User: The target is a YgiT-type zinc finger domain-containing protein from unclassified Spirochaetota.

Target sequence: MNIKQCPLCHNEVILGTALFSAELGEGVLIVKNVPATICPVCGEKWFDHETMIKLEAVADNARSRHALIEVVAFDAA

Starting antibody Fv, numbered sequentially along the heavy (H:) and light (L:) chains: VH: EVKLLESGGGLVKPGGSLKLSCTASGIFLSLSANSWVRQIPEKRLEWVASIFQSGGIQYPDSVAGRFTISRDNVRNILYLQMSSLRSEDTALYYCARDSVLDYWGQGTLVTVSS VL: DIVMTQAAFSNPVTLGTSASISCRSTKSLLTSKGVDFLYWYLQKPGQSPQLLIYQGTNLESGVPNRFSSSGSGTDFTLRISRVEAEDVGVYYCAQTRQRPLTFGGGTKLEIK

The predicted pose of the binder on its target:
């Protein structure tokens, strides 16, 4: 998705990275440096479909290993 | 694969209440804005509610004060609590992802009739 | 509220020819940054709406490039080159320039 202005506040968006966190039942996952399109004014973020699939895969892997705390960097490749 | 599945529709009398659910899989709802959009018989699409990543909420005047959107990020479910229902609320209710509505569920039918 | 207006039907088209669907808004959708907050959706028979074009002329991922949108401000046209049987359905324009989000009434594309 290639938006140039925030659909909510109309300010220009930026390309950047975001922190993702989720509870996995027994544990917590933190994924750093997730690529995102960001509205710097209202803070809304947009992730492309491939990025969201990768986040689900990282969460599934951590869940299957019963990770208590997992902190990883996002693998854009 | 992203899937959005609405449930909780049905027949209800005017003045009644109903709570809709949208269960998401293949994505975390907390990664985007989430919306409810309804389709009035055969043609018309009408935006009903949005909840943003920040927790900010918007409604059109037609449902403000009667409908409440909420999201459970742990269970990954979007809700629409409807009250003081009217015959004009009869529609197929979709949940949709993102502020640009790039993915839609299949809808759940709400019928308001005496 | 911004009213989005579409004709209910397009002229039936022959497979492989071009179709055009018009949309008008009661207020300009163009921002000072040069973006039209205009969207196009297709609802195929028995299906949910699907996004085709966002913020003016941007083609959504997976949508064939024979779909395009032109126009700016208050007048917009969705063009479908080389119409295929799978293009049958109702096309909606929508705007996010101003709350509430509003949709056009839909234009049904028919194959002759």
């Amino acid at each position: 998705m290639n938006i140039k202005q925030c659909p909510l506040c109309h300010n220009e968006v930026i390309l950047g990275t975001a922190l993702f966190s989720a509870e996995l039942g027994e544990g917590v996952l933190i994924v750093k440096n997730v690529p995102a399109t960001i509205c710097p004014v209202c803070g809304e973020k947009w992730f492309d479909h491939e990025t969201m699939i990768k986040l689900e895969a990282v969460a599934d892997n951590a869940r299957s290993r019963h990770a208590l705390i997992e902190v990883v960097a996002f693998d854009a490749a | 694969e992203v899937k959005l599945l609405e449930s909780g529709g049905g027949l209800v009398k005017p003045g009644g209440s109903l709570k809709l659910s949208c269960t998401a899989s293949g994505i975390f709802l907390s990664l985007s804005a989430n919306s409810w959009v309804r389709q009035i018989p055969e043609k018309r699409l009408e935006w009903v509610a949005s909840i943003f990543q920040s927790g900010g909420i918007q409604y059109p005047d037609s449902v403000a004060g009667r409908f409440t959107i909420s999201r459970d990020n742990v269970r990954n479910i979007l809700y629409l609590q409807m009250s003081s229902l009217r015959s004009e609320d009869t529609a197929l209710y979709y949940c949709a992802r993102d502020s640009v509505l790039d993915y839609w569920g299949q809808g759940t039918l709400v019928t308001v009739s005496s | 509220d911004i009213v989005m207006t579409q004709a209910a039907f397009s002229n039936p088209v022959t497979l492989g020819t071009s179709a055009s669907i018009s949309c008008r808004s009661t207020k300009s959708l163009l921002t000072s940054k040069g973006v039209d907050f205009l969207y196009w959706y297709l609802q195929k028979p028995g299906q949910s709406p699907q996004l085709l074009i966002y913020q003016g002329t941007n083609l959504e991922s997976g949508v064939p490039n024979r779909f395009s949108s032109s126009g700016s401000g208050t007048d917009f046209t969705l063009r479908i080159s080389r119409v295929e049987a799978e293009d049958v359905g109702v096309y909606y324009c929508a705007q996010t320039r101003q709350r509430p989000l509003t949709f056009g009434g839909g234009t049904k594309l028919e194959i002759k």

Model: Every structure and binding effect here is a computed prediction, not a measurement.

User: L:Y39 makes no steady target contact. Should I prioritize L:Y39V?

Model: No, predicted binding falls, so the starting design remains the reference. The mutant has no reliable pose. The tyrosine may support neighboring loops, but the contacts don't explain the loss.

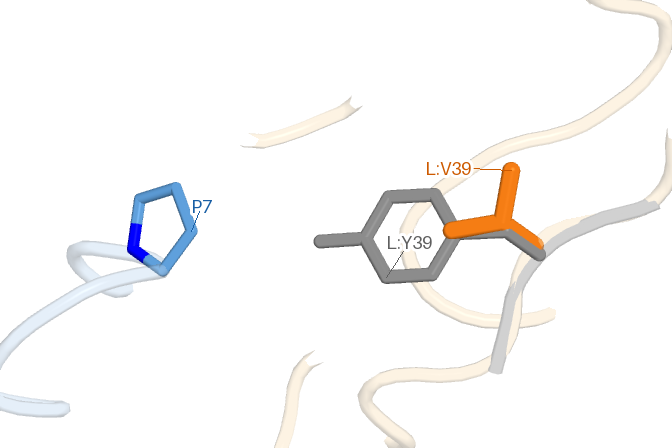
L:Y39V overlaid on the earlier pose near target P7, with the old side chain gray, the new one orange and the target blue. These views use one predicted model apiece and draw its polar contacts as dashes; the discussion ignores those that don't recur across predictions.

User: H:L31 packs against target F20, F47, M52 and L55. Suppose H:L31N were introduced?

Model: Predicted binding improves, making this the reference. Asparagine keeps F20 and hydrogen-bonds to the target's S21 backbone, while H:Q53 gains hydrogen bonds to target E44 and K45. Polar pairing along these strands apparently outweighs the lost hydrophobic packing.

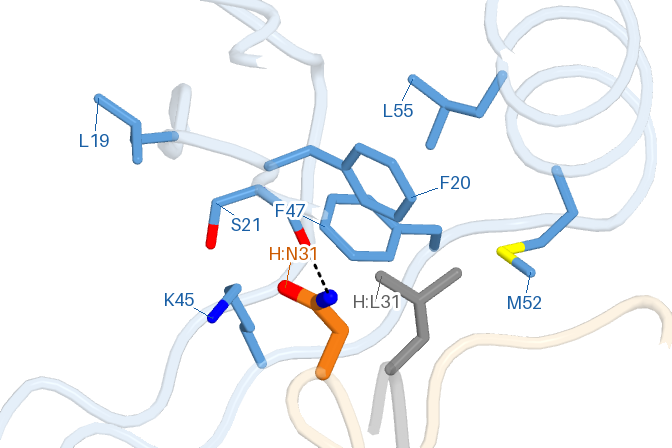
H:L31N with target F20, S21, K45, F47, M52 and L55.

User: H:V100 touches target M1. How does H:V100I rate?

Model: Beneficial in the prediction, and it carries forward. Isoleucine packs against target I3 instead, and L:Y54 also leaves M1. The extra carbon may reach a firmer hydrophobic partner than the chain's first residue.

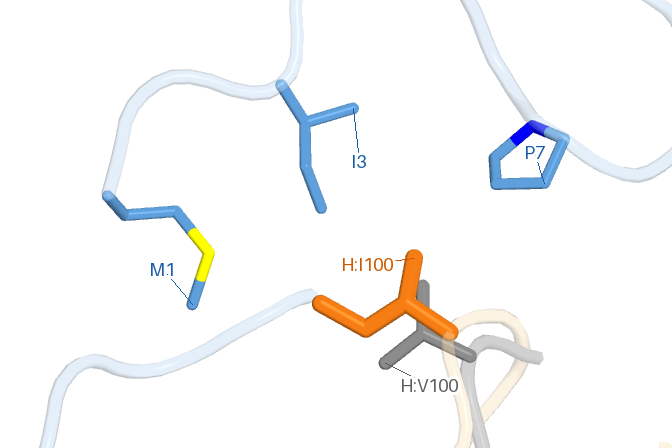
H:V100I with target M1, I3 and P7.

User: H:S32 only grazes target E44. Is H:S32Y expected to increase affinity?

Model: No, a decrease is expected, so serine stays. Tyrosine reaches target M52, and H:F28 picks up target L24, but the bulky ring may disturb how the loop sits.

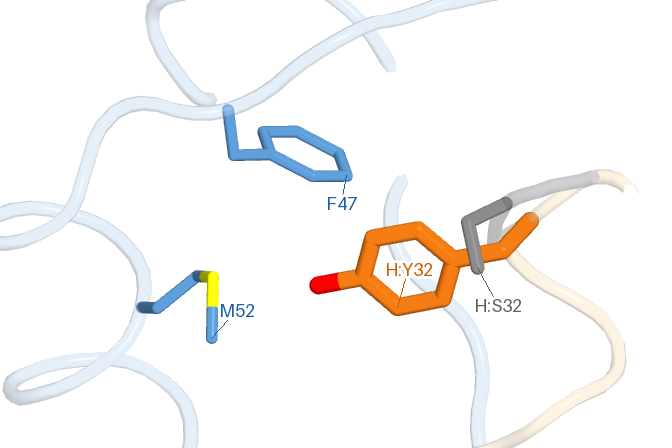
H:S32Y with target F47 and M52.

User: H:F28 lies against target F20, A22, E56 and A59. Is H:F28T worth prioritizing?

Model: Not on this reference, where predicted binding falls. Threonine keeps only A22, and H:D98 loses its packing against target W46. In this pose, nothing seems to compensate for the missing ring.

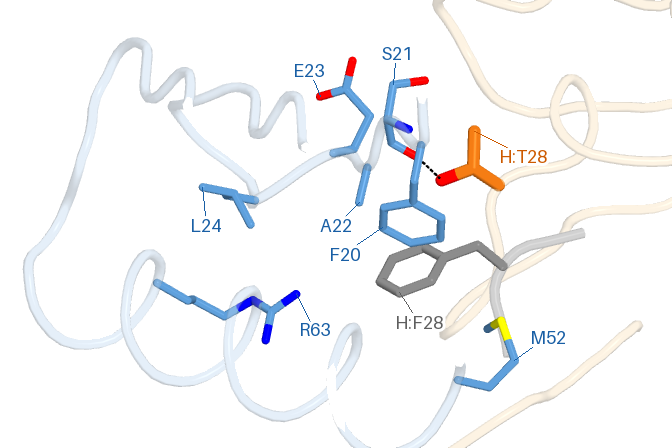
H:F28T with target F20, S21, A22, E23, L24, M52 and R63.

User: L:N58 touches and hydrogen-bonds to target N2. What would L:N58S do?

Model: Probably little to predicted binding, so the reference stands. Serine loses the packing but keeps the hydrogen bond, which may be all this spot needs. The H:G26 backbone also bonds to target E56.

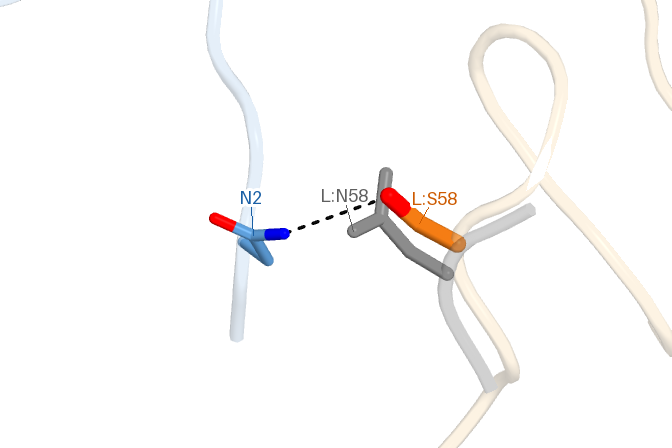
L:N58S with target N2.

User: H:F28 covers target F20, A22, E56 and A59, and L:F37 touches target Q5, P7 and H10. Rate H:F28P/L:F37Y.

Model: Very harmful by prediction, and neither swap is kept. Proline retains only F20 and A22, while tyrosine bonds to Q5 but loses P7. New hydrogen bonds to target E56 and H49 appear elsewhere, and H:Q53 loses one to target E44. Proline's rigidity or the added hydroxyl could be responsible, but this mutant cannot separate them.

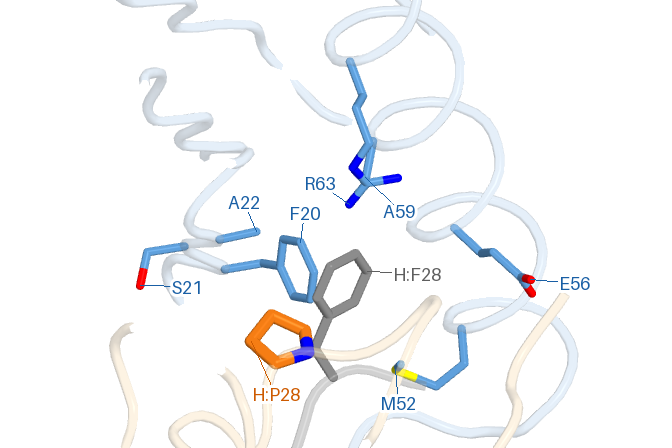
H:F28P with target F20, A22, M52, E56 and A59.

User: H:I27 rests on target M52. Should H:I27V raise affinity?

Model: No change is expected, and isoleucine stays. Valine still reaches M52, suggesting that either branched hydrophobic side chain serves.

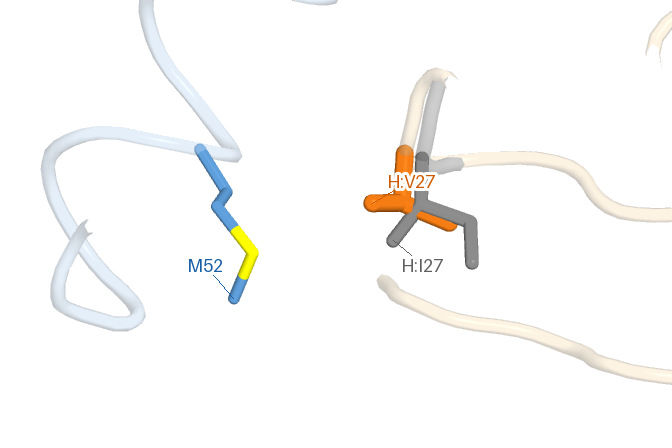
H:I27V with target M52.

User: L:T57 has no steady contact, and L:R97 bonds through its backbone to target H10. Should I prioritize L:T57D/L:R97M?

Model: Yes, predicted binding rises, and both swaps enter the reference. Methionine keeps the backbone bond and packs against H10, while aspartate makes no stable contact. The packing may help, as may the more negative charge near target K4, but neither swap can be credited alone.

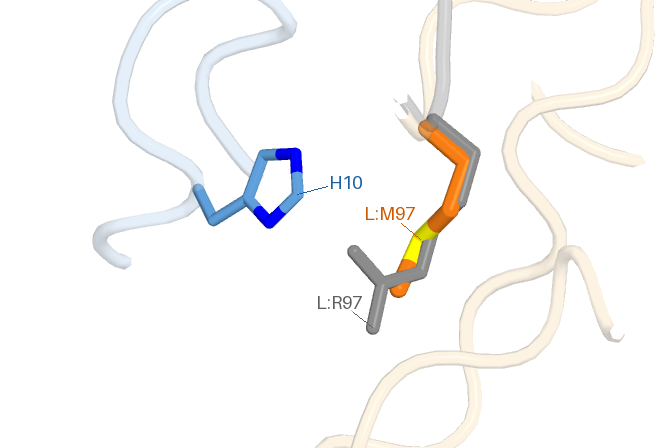
L:R97M with target H10.

User: H:F28 still contacts target F20, A22, E56 and A59. Suppose H:F28T were introduced into this reference?

Model: Here predicted binding improves, and the swap is kept. Threonine holds F20 and A22 and hydrogen-bonds to E56 through both backbone and side chain. H:Q53 also regains a bond to target K45. These bonds, absent from the earlier threonine mutant, plausibly repay the loss of the ring. The backgrounds differ only by L:T57D/L:R97M, and how those cause the reversal is unclear.

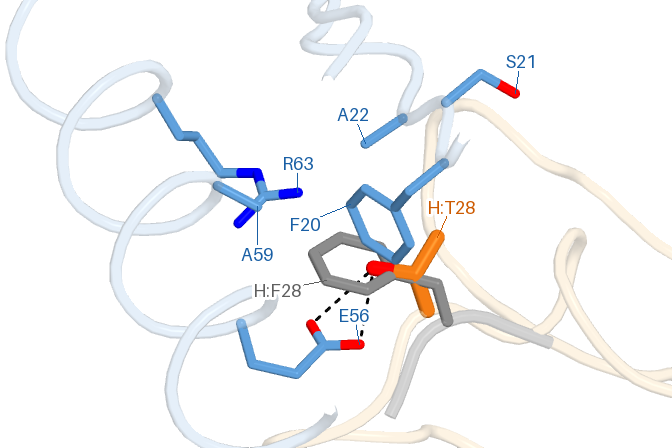
H:F28T with target F20, S21, A22, E56, A59 and R63.

User: L:K33 lies against target Q5 and E12. How would you rate L:K33Q?

Model: Strongly harmful in the model, so lysine stays. Glutamine keeps Q5 but loses E12, probably because it is shorter and lacks the positive charge that attracts glutamate.

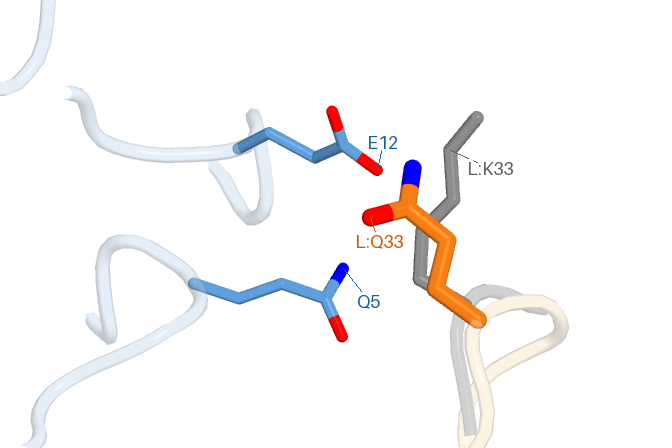
L:K33Q with target Q5 and E12.

User: H:F52 packs against target L8 and E44. Is H:F52T expected to increase affinity?

Model: No, predicted affinity holds about level, as does the reference. Threonine hardly reaches either residue, so the ring's packing seems to contribute little.

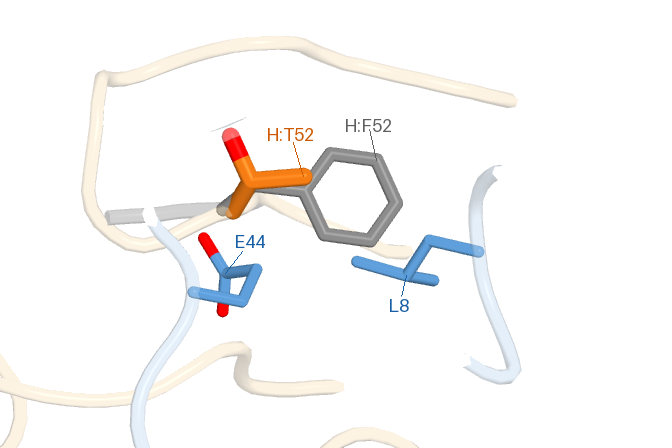
H:F52T with target L8 and E44.

User: Given those same L8 and E44 contacts, should I prioritize H:F52Y?

Model: There is no particular reason to, as predicted binding is about unchanged. Tyrosine keeps both contacts, and its hydroxyl finds no bonding partner on the target. The position looks tolerant, and phenylalanine stays.

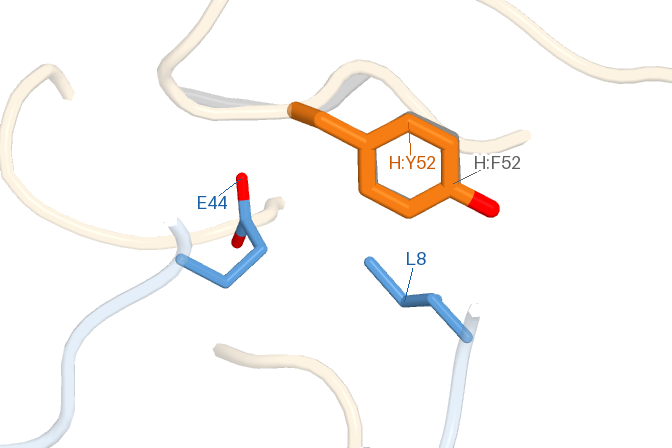
H:F52Y with target L8 and E44.

User: H:S32 still just brushes target E44. What would H:S32Y do on the current reference?

Model: Predicted binding weakens sharply, so it is dropped. Tyrosine finds no steady contact, H:I27 loses target M52, and L:V35 loses target K4. Both tyrosine mutants suggest that bulk here unsettles the fit.

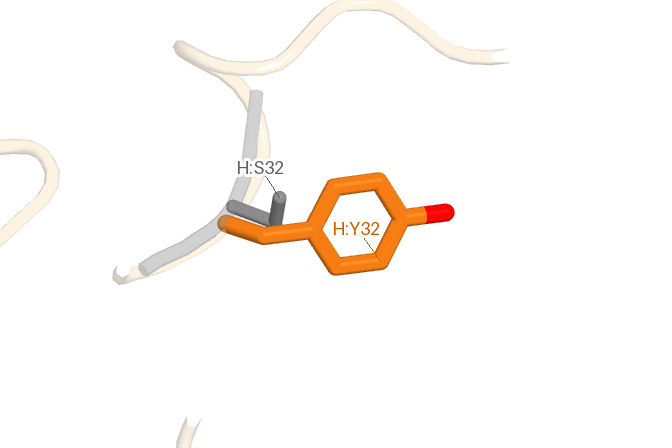
H:S32Y with the old binder overlaid on the new pose and no target residue close enough to draw.

User: H:S99 touches target L8 and bonds to W46, while L:F37 touches target Q5 and H10. Rate H:S99L/L:F37Y.

Model: The prediction is a large loss, so the reference stands. Leucine packs against target P7 and L8 but gives up the W46 bond. Tyrosine keeps its contacts and bonds to the target's C6 backbone. Meanwhile H:I100 shifts from target I3 to M1, and L:N58 leaves target N2. L:F37Y appears in both badly faring pairs, which makes it suspect without isolating it.

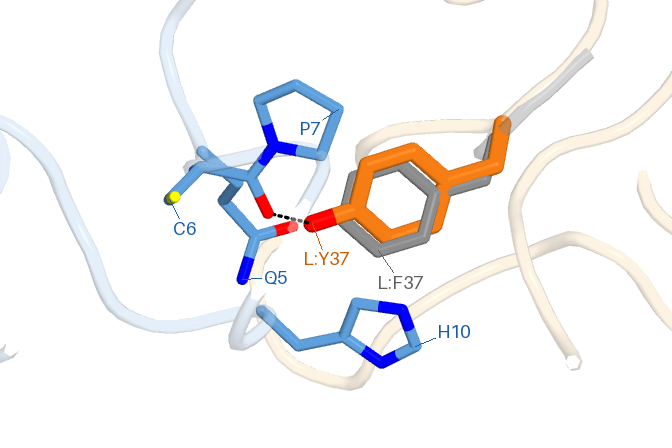
L:F37Y with target Q5, C6, P7 and H10.

User: Starting from those L8 and W46 contacts, is H:S99I alone expected to increase affinity?

Model: No real change is expected, and serine stays. Isoleucine packs against target P7 and L8, perhaps offsetting the lost W46 bond. H:I100 again moves from target I3 to M1, so neither change seems enough to explain the previous mutant's fall.

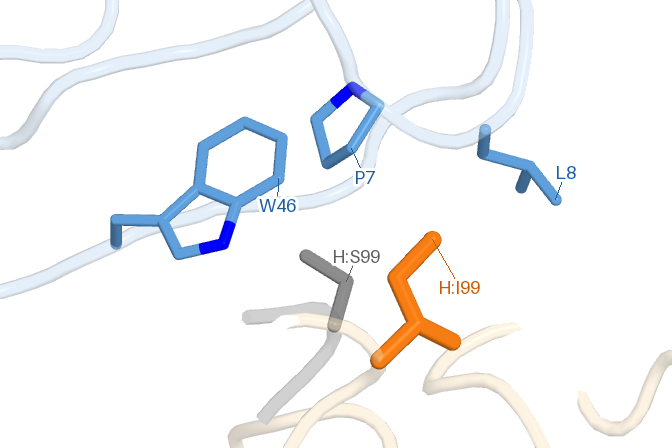
H:S99I with target P7, L8 and W46.

User: Which design is best overall?

Model: The reference carrying H:F28T/H:L31N/H:V100I/L:T57D/L:R97M. Its predicted binding is far better than the start's, and its interface is modelled with confidence.

Final sequence: VH: EVKLLESGGGLVKPGGSLKLSCTASGITLSNSANSWVRQIPEKRLEWVASIFQSGGIQYPDSVAGRFTISRDNVRNILYLQMSSLRSEDTALYYCARDSILDYWGQGTLVTVSS VL: DIVMTQAAFSNPVTLGTSASISCRSTKSLLTSKGVDFLYWYLQKPGQSPQLLIYQGDNLESGVPNRFSSSGSGTDFTLRISRVEAEDVGVYYCAQTMQRPLTFGGGTKLEIK

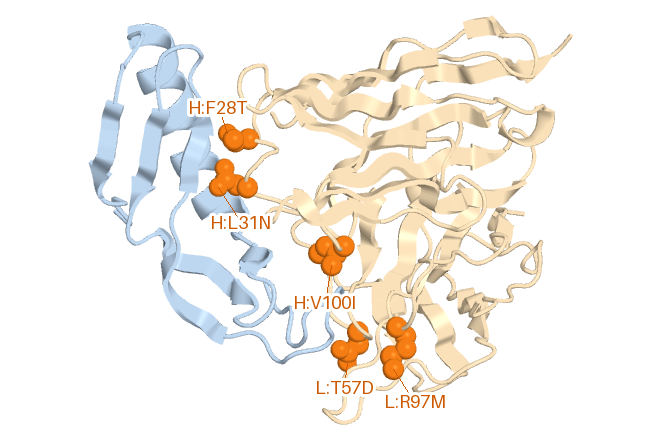
The final complex, with the target pale blue, the binder pale orange and side chains that differ from the start as orange spheres.

User: What does this target want from a binder?

Model: The predictions favor compact polar side chains along the target's strands and neighboring helix: H:N31 bonding to the S21 backbone, H:Q53 to E44 and K45, and H:T28 where it can reach E56. They favor branched hydrophobic residues at H:27 against target M52 and at H:100 against target I3.

Around the target's N-terminal segment, they favor keeping the positive L:K33 beside E12. L:T31, L:Y54 and L:Q55 supply hydrogen bonds there, though their importance is untested. L:M97 against target H10 is supported only together with L:D57. H:52, H:99 and L:58 tolerate the single swaps tried.

The predictions argue against a bulky ring at H:32, removing the charge at L:33, shrinking L:Y39 to valine, and pairing L:F37Y with either H:F28P or H:S99L.